# Editing an antibody against FlhD

The target is the flagellar transcriptional regulator FlhD from *Nitrosomonas eutropha*: MGTNQILDEIREVNLSYLLLAQQMLREDRVAAMYRLGIDEDIADILIKLTNSQLLKMAGSNMLLCRFRFDDSLIAEILTSHKQDRALTQSHAAILMAGQPAEKIS

The starting antibody Fv, numbered sequentially along each chain: VH: QVQLVQSGAEVKKPGSSVKVSCKASGGSRRVSIINWVRQAPGQGLEWMGGIVPFLGKTNYAQKFQGRVTITADKSTSTAYMELSSLRSEDTAVYYCARHYLILTHKDSNSAVWGQGTTVTVSS VL: QSVLTQPPSASGTPGQRVTISCSGSSSKLEDYMMNWYQQLPGTAPKLLIYDDDKRPSGVPDRFSGSKSGTSASLAISGLQSEDEADYYCAATLINEAESVFGGGIKLTVL

All structures and outcomes here come from computation, not experiment.

## 1. VH R30T and VL E96Y

VH R30, in CDR-H1, rests against FlhD E12, while VL E96, in CDR-L3, forms a salt bridge with FlhD R26. If VH R30T and VL E96Y are introduced, binding is predicted to weaken. No reliable pose emerges. Losing the charge pair may hurt, but either edit could be responsible.

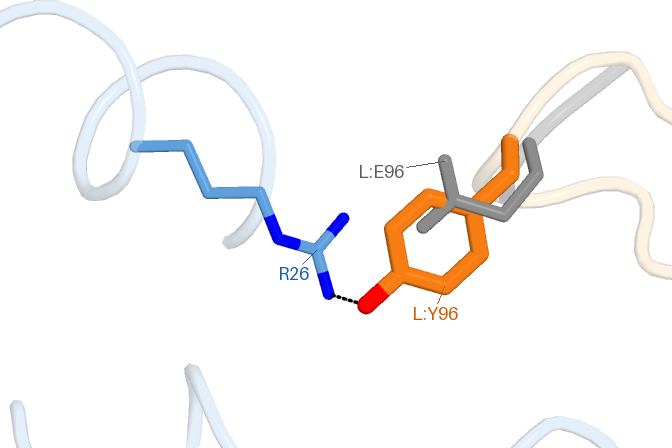
VL E96Y beside FlhD R26, with the old side chain gray, the new one orange and the target blue. Only one of the repeated predictions is pictured each time, with dashes for its possible hydrogen bonds; the text follows the consensus of the predictions, so the two can differ.

## 2. VH H105S

VH H105, in CDR-H3, only grazes FlhD N4. The H105S variant is expected to bind about as well as the starting design, which stays in place. Serine brushes FlhD N4 and D8, suggesting that neither side chain contributes much in this setting.

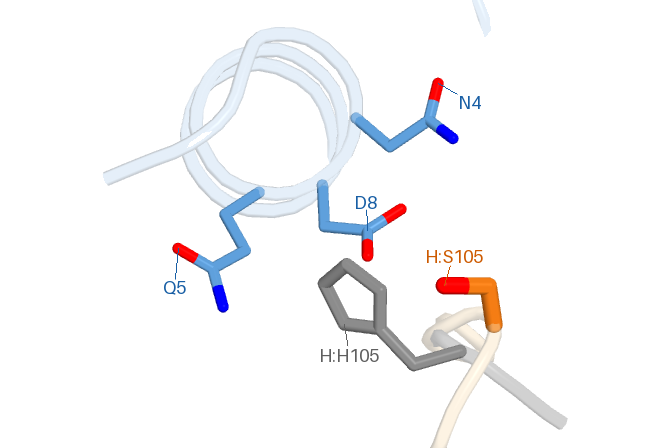
VH H105S with FlhD N4, Q5 and D8.

## 3. VH L55H

VH L55, in CDR-H2, nestles against FlhD L19, L20 and Q23, with a backbone hydrogen bond to Q23. If L55H is made, the antibody is expected to bind far worse. Its placement becomes uncertain, but polar histidine probably suits this leucine patch poorly.

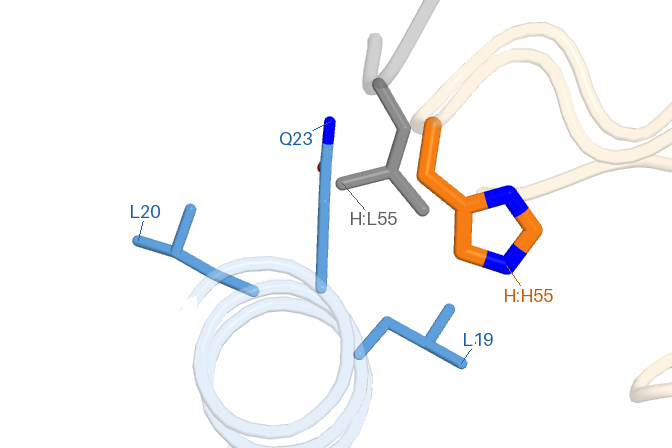
VH L55H with FlhD L19, L20 and Q23.

## 4. VH T104H and VL M33L

VH T104, in CDR-H3, contacts FlhD D8, and VL M33, in CDR-L1, just reaches FlhD L55. The form carrying VH T104H and VL M33L is predicted to grip more tightly, and both edits carry forward.

Histidine keeps the contact with FlhD D8 and adds packing and a hydrogen bond to E12. Leucine settles against FlhD N51 and L55. Either the hydrogen-bond donor among acidic residues or the snugger nonpolar fit could explain the gain.

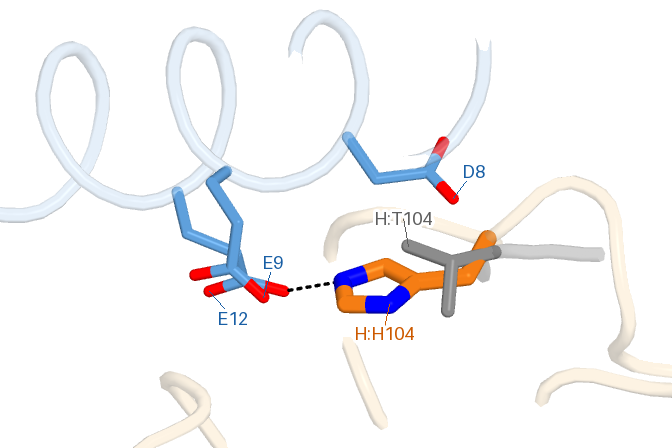
VH T104H with FlhD D8, E9 and E12.

## 5. VH L103H

VH L103, in CDR-H3, skims FlhD D8. The L103H edit is predicted to make a better binder, and it joins the best design so far. Histidine also only skims that aspartate, while packing shifts elsewhere in both chains. The contacts do not explain this gain.

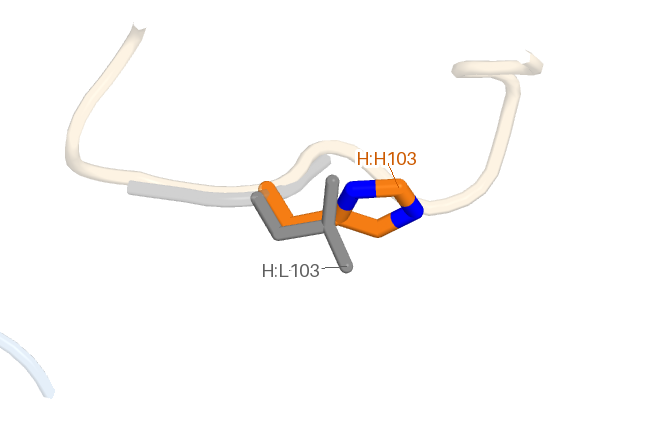
VH L103H, with no target residue close enough to draw.

## 6. VL L33Y

VL L33 now leans only on FlhD L55. Introducing L33Y is predicted to improve binding, and the edit is kept. Tyrosine lies against both FlhD S52 and L55, so its broad ring probably covers more of this helix.

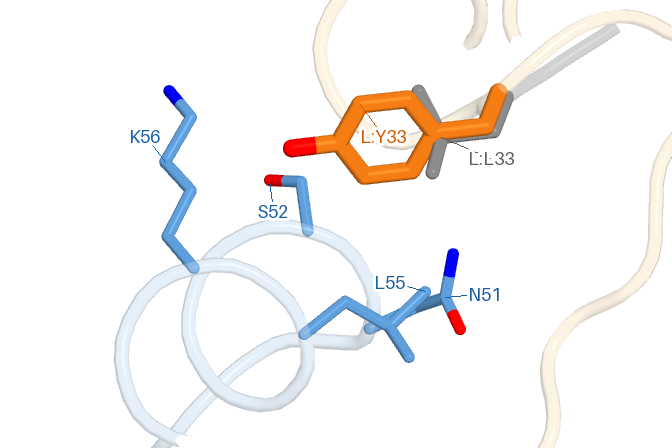
VL L33Y with FlhD N51, S52, L55 and K56.

## 7. VH V31Y and VH K57F

VH V31, in CDR-H1, fits against FlhD L15 and S16 and makes a backbone hydrogen bond to E12. VH K57, in CDR-H2, sits near the like-charged FlhD R26. The variant with V31Y and K57F is predicted to bind far less avidly than the best design so far.

There is no dependable structure to inspect. Tyrosine may crowd the space that valine fills, outweighing any relief of charge repulsion, but neither edit is tested alone.

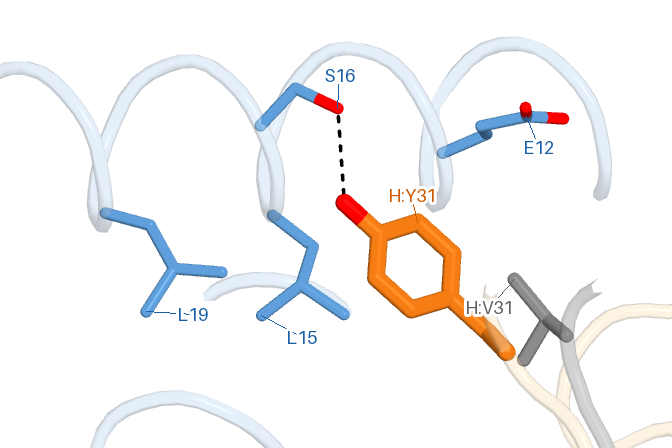
VH V31Y with FlhD E12, L15, S16 and L19, the old binder overlaid on the new pose.

## 8. VH I102S and VL D31N

VH I102, in CDR-H3, lies across FlhD R11, E12 and L15. VL D31, in CDR-L1, hydrogen-bonds to FlhD T50, N51 and S52. With VH I102S and VL D31N, the antibody is expected to bind far worse.

Serine hydrogen-bonds to FlhD E12 but loses R11 and L15. Asparagine merely rests on FlhD S52, without the aspartate's bonds. Both losses look costly, though their shares cannot be separated.

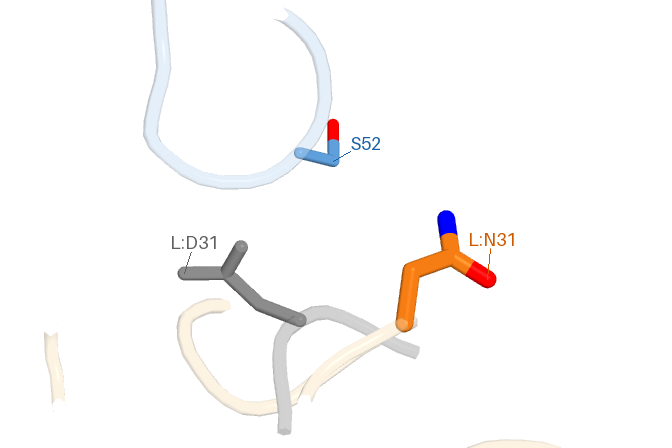
VL D31N with FlhD S52, the old binder overlaid on the new pose.

## 9. VL Y33N

VL Y33 covers FlhD S52 and L55. The Y33N form is predicted to grip less tightly. Asparagine scarcely reaches FlhD N51 and L55, and nearby VL D31 loses a hydrogen bond to FlhD S52. Together with tyrosine's advantage over leucine, this suggests that the position rewards a large packing surface.

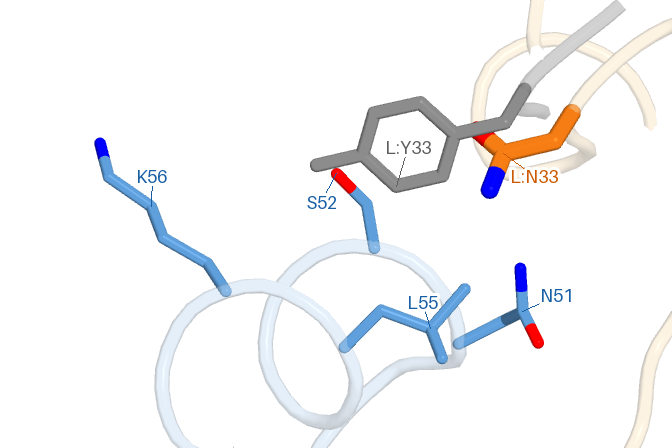
VL Y33N with FlhD N51, S52, L55 and K56.

## 10. VH H104S

VH H104 touches FlhD D8 and E12 and hydrogen-bonds to the latter. The H104S edit is expected to yield a worse binder. Serine makes only glancing contact with FlhD D8 and seems too short to reach E12. This single edit supports a role for the histidine introduced in variant 4.

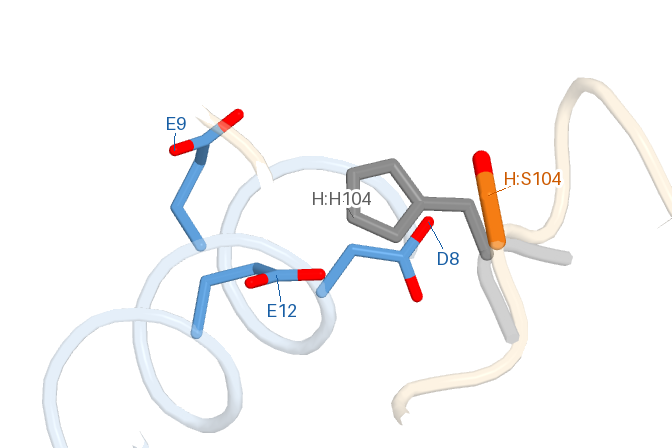
VH H104S with FlhD D8, E9 and E12.

## 11. VH I102E and VL Y32D

VH I102 spans FlhD R11, E12 and L15, while VL Y32, in CDR-L1, brushes FlhD N51. If VH I102E and VL Y32D are introduced, predicted binding weakens sharply. The complex cannot be modelled reliably. Glutamate could clash in charge with FlhD E12 and forfeit nonpolar packing, although the VL edit may also contribute.

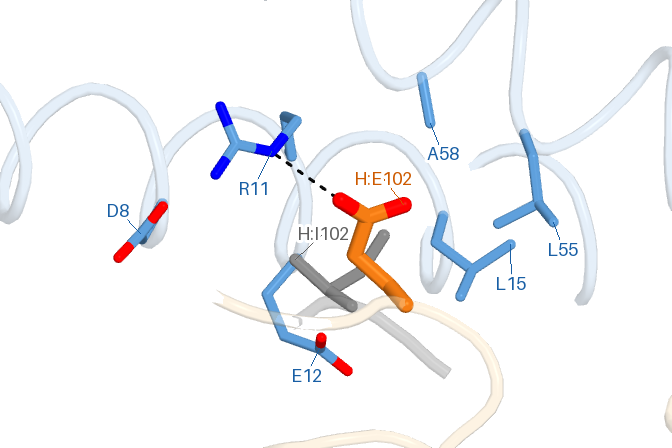
VH I102E with FlhD residues including R11, E12 and L15.

## 12. VL L93D

VL L93, in CDR-L3, sits against FlhD N51. The L93D variant is predicted to bind less avidly than the best design so far. Aspartate hardly meets that asparagine, and VH R30 loses a salt bridge to FlhD E12. A short, charged side chain probably cannot replace leucine's packing.

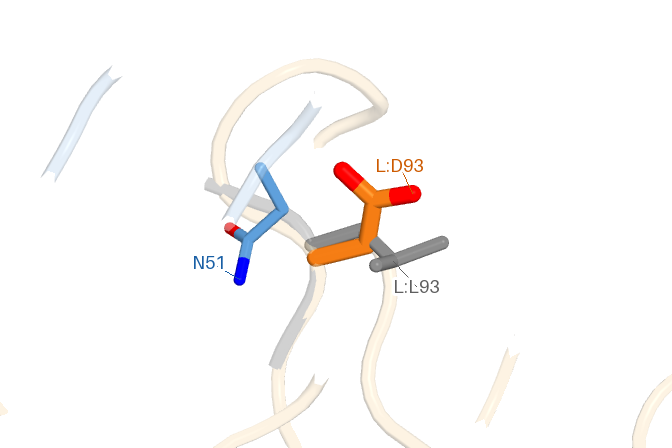
VL L93D with FlhD N51.

## 13. VL T92Q

VL T92, in CDR-L3, makes a backbone hydrogen bond to FlhD N51. If T92Q is made, the antibody is expected to bind far worse. That bond disappears, VL I94 leaves FlhD L19, and VL N95 loses its hydrogen bond to FlhD Q22. Compact, branched threonine may hold the loop in shape for its neighbours.

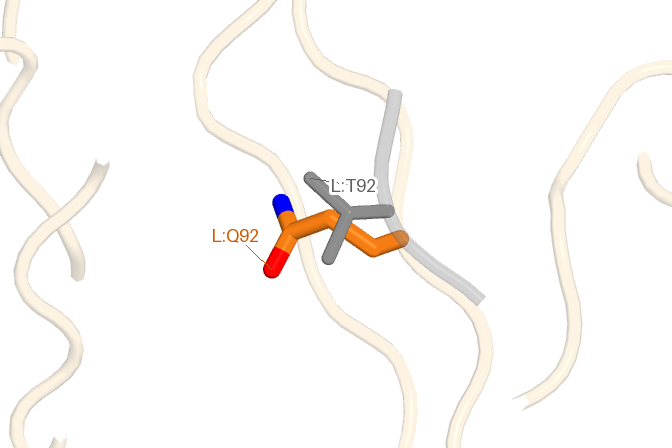
VL T92Q, with no target residue near enough to show.

## 14. VH H105S

In the best design so far, VH H105 presses against FlhD N4 and Q5 and hydrogen-bonds to D8 through both backbone and side chain. The H105S form is predicted to grip less tightly.

Serine keeps the bonds but loses the packing. The same edit is neutral in variant 2, probably because histidine has little contact to lose there.

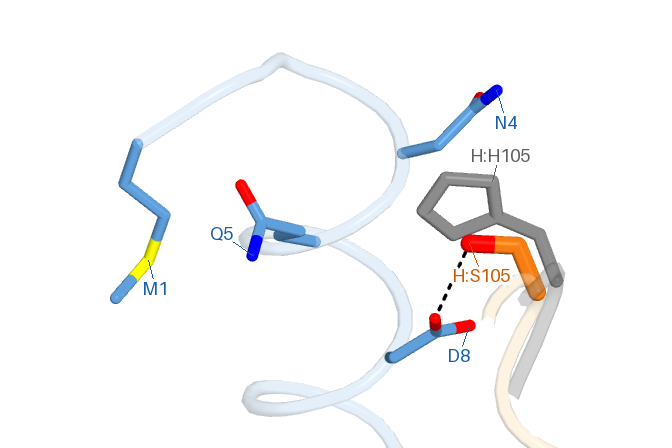
VH H105S with FlhD M1, N4, Q5 and D8.

## 15. VH H105N

VH H105N replaces the same histidine, with its contacts to FlhD N4, Q5 and D8. This is predicted to be a neutral change, and histidine stays. Asparagine retains packing against FlhD N4 and the backbone bond to D8. The comparison with serine suggests that reaching FlhD N4 matters more than the side-chain bond to D8.

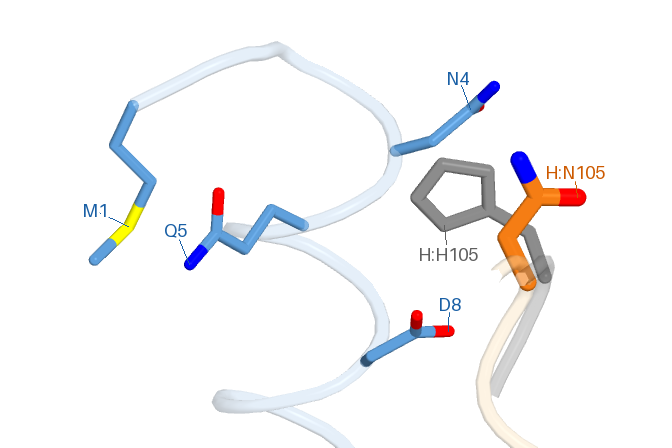
VH H105N with FlhD M1, N4, Q5 and D8.

## 16. VH H105S and VL L93D

VH H105 engages FlhD N4, Q5 and D8, and VL L93 meets FlhD N51. Introducing VH H105S and VL L93D together is predicted to weaken binding. Both positions lose packing, as they do separately. VH K106 gains contacts with FlhD Q5, apparently too little to compensate.

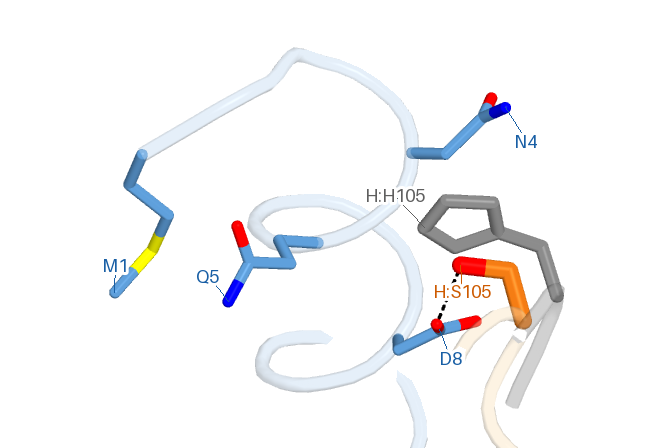
VH H105S in the paired variant, with FlhD M1, N4, Q5 and D8.

## What FlhD wants from a binder

The best design overall is variant 6, which carries VH L103H, VH T104H and VL M33Y and is predicted to bind far better than the start.

Its sequence: VH: QVQLVQSGAEVKKPGSSVKVSCKASGGSRRVSIINWVRQAPGQGLEWMGGIVPFLGKTNYAQKFQGRVTITADKSTSTAYMELSSLRSEDTAVYYCARHYLIHHHKDSNSAVWGQGTTVTVSS VL: QSVLTQPPSASGTPGQRVTISCSGSSSKLEDYYMNWYQQLPGTAPKLLIYDDDKRPSGVPDRFSGSKSGTSASLAISGLQSEDEADYYCAATLINEAESVFGGGIKLTVL

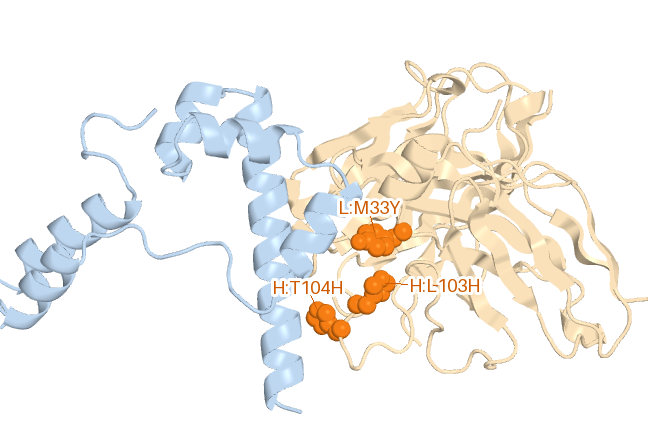
The final complex, with FlhD pale blue, the antibody pale orange and side chains that differ from the start as orange spheres.

Along FlhD's N-terminal helix, the predictions favor polar groups near the acidic residues and nonpolar ones near the leucines. Histidine at VH 104 reaches FlhD D8 and E12, and histidine or asparagine at VH 105 reaches FlhD N4. Histidine also beats leucine at VH 103, for unclear reasons. Leucine suits VH 55, against FlhD L19 and L20. VH V31 and I102 appear worth keeping against FlhD L15, though that evidence comes from paired edits.

Around FlhD T50 to L55, the predictions favor a broad aromatic ring at VL 33, threonine at VL 92 and leucine at VL 93. Paired edits also tentatively support VL D31 for its hydrogen bonds and VL E96 for its salt bridge to FlhD R26.

The changes to avoid, by these predictions, are polar or charged replacements at the nonpolar contacts, serine at VH 104 or 105 once that loop is engaged, and the longer glutamine at VL 92.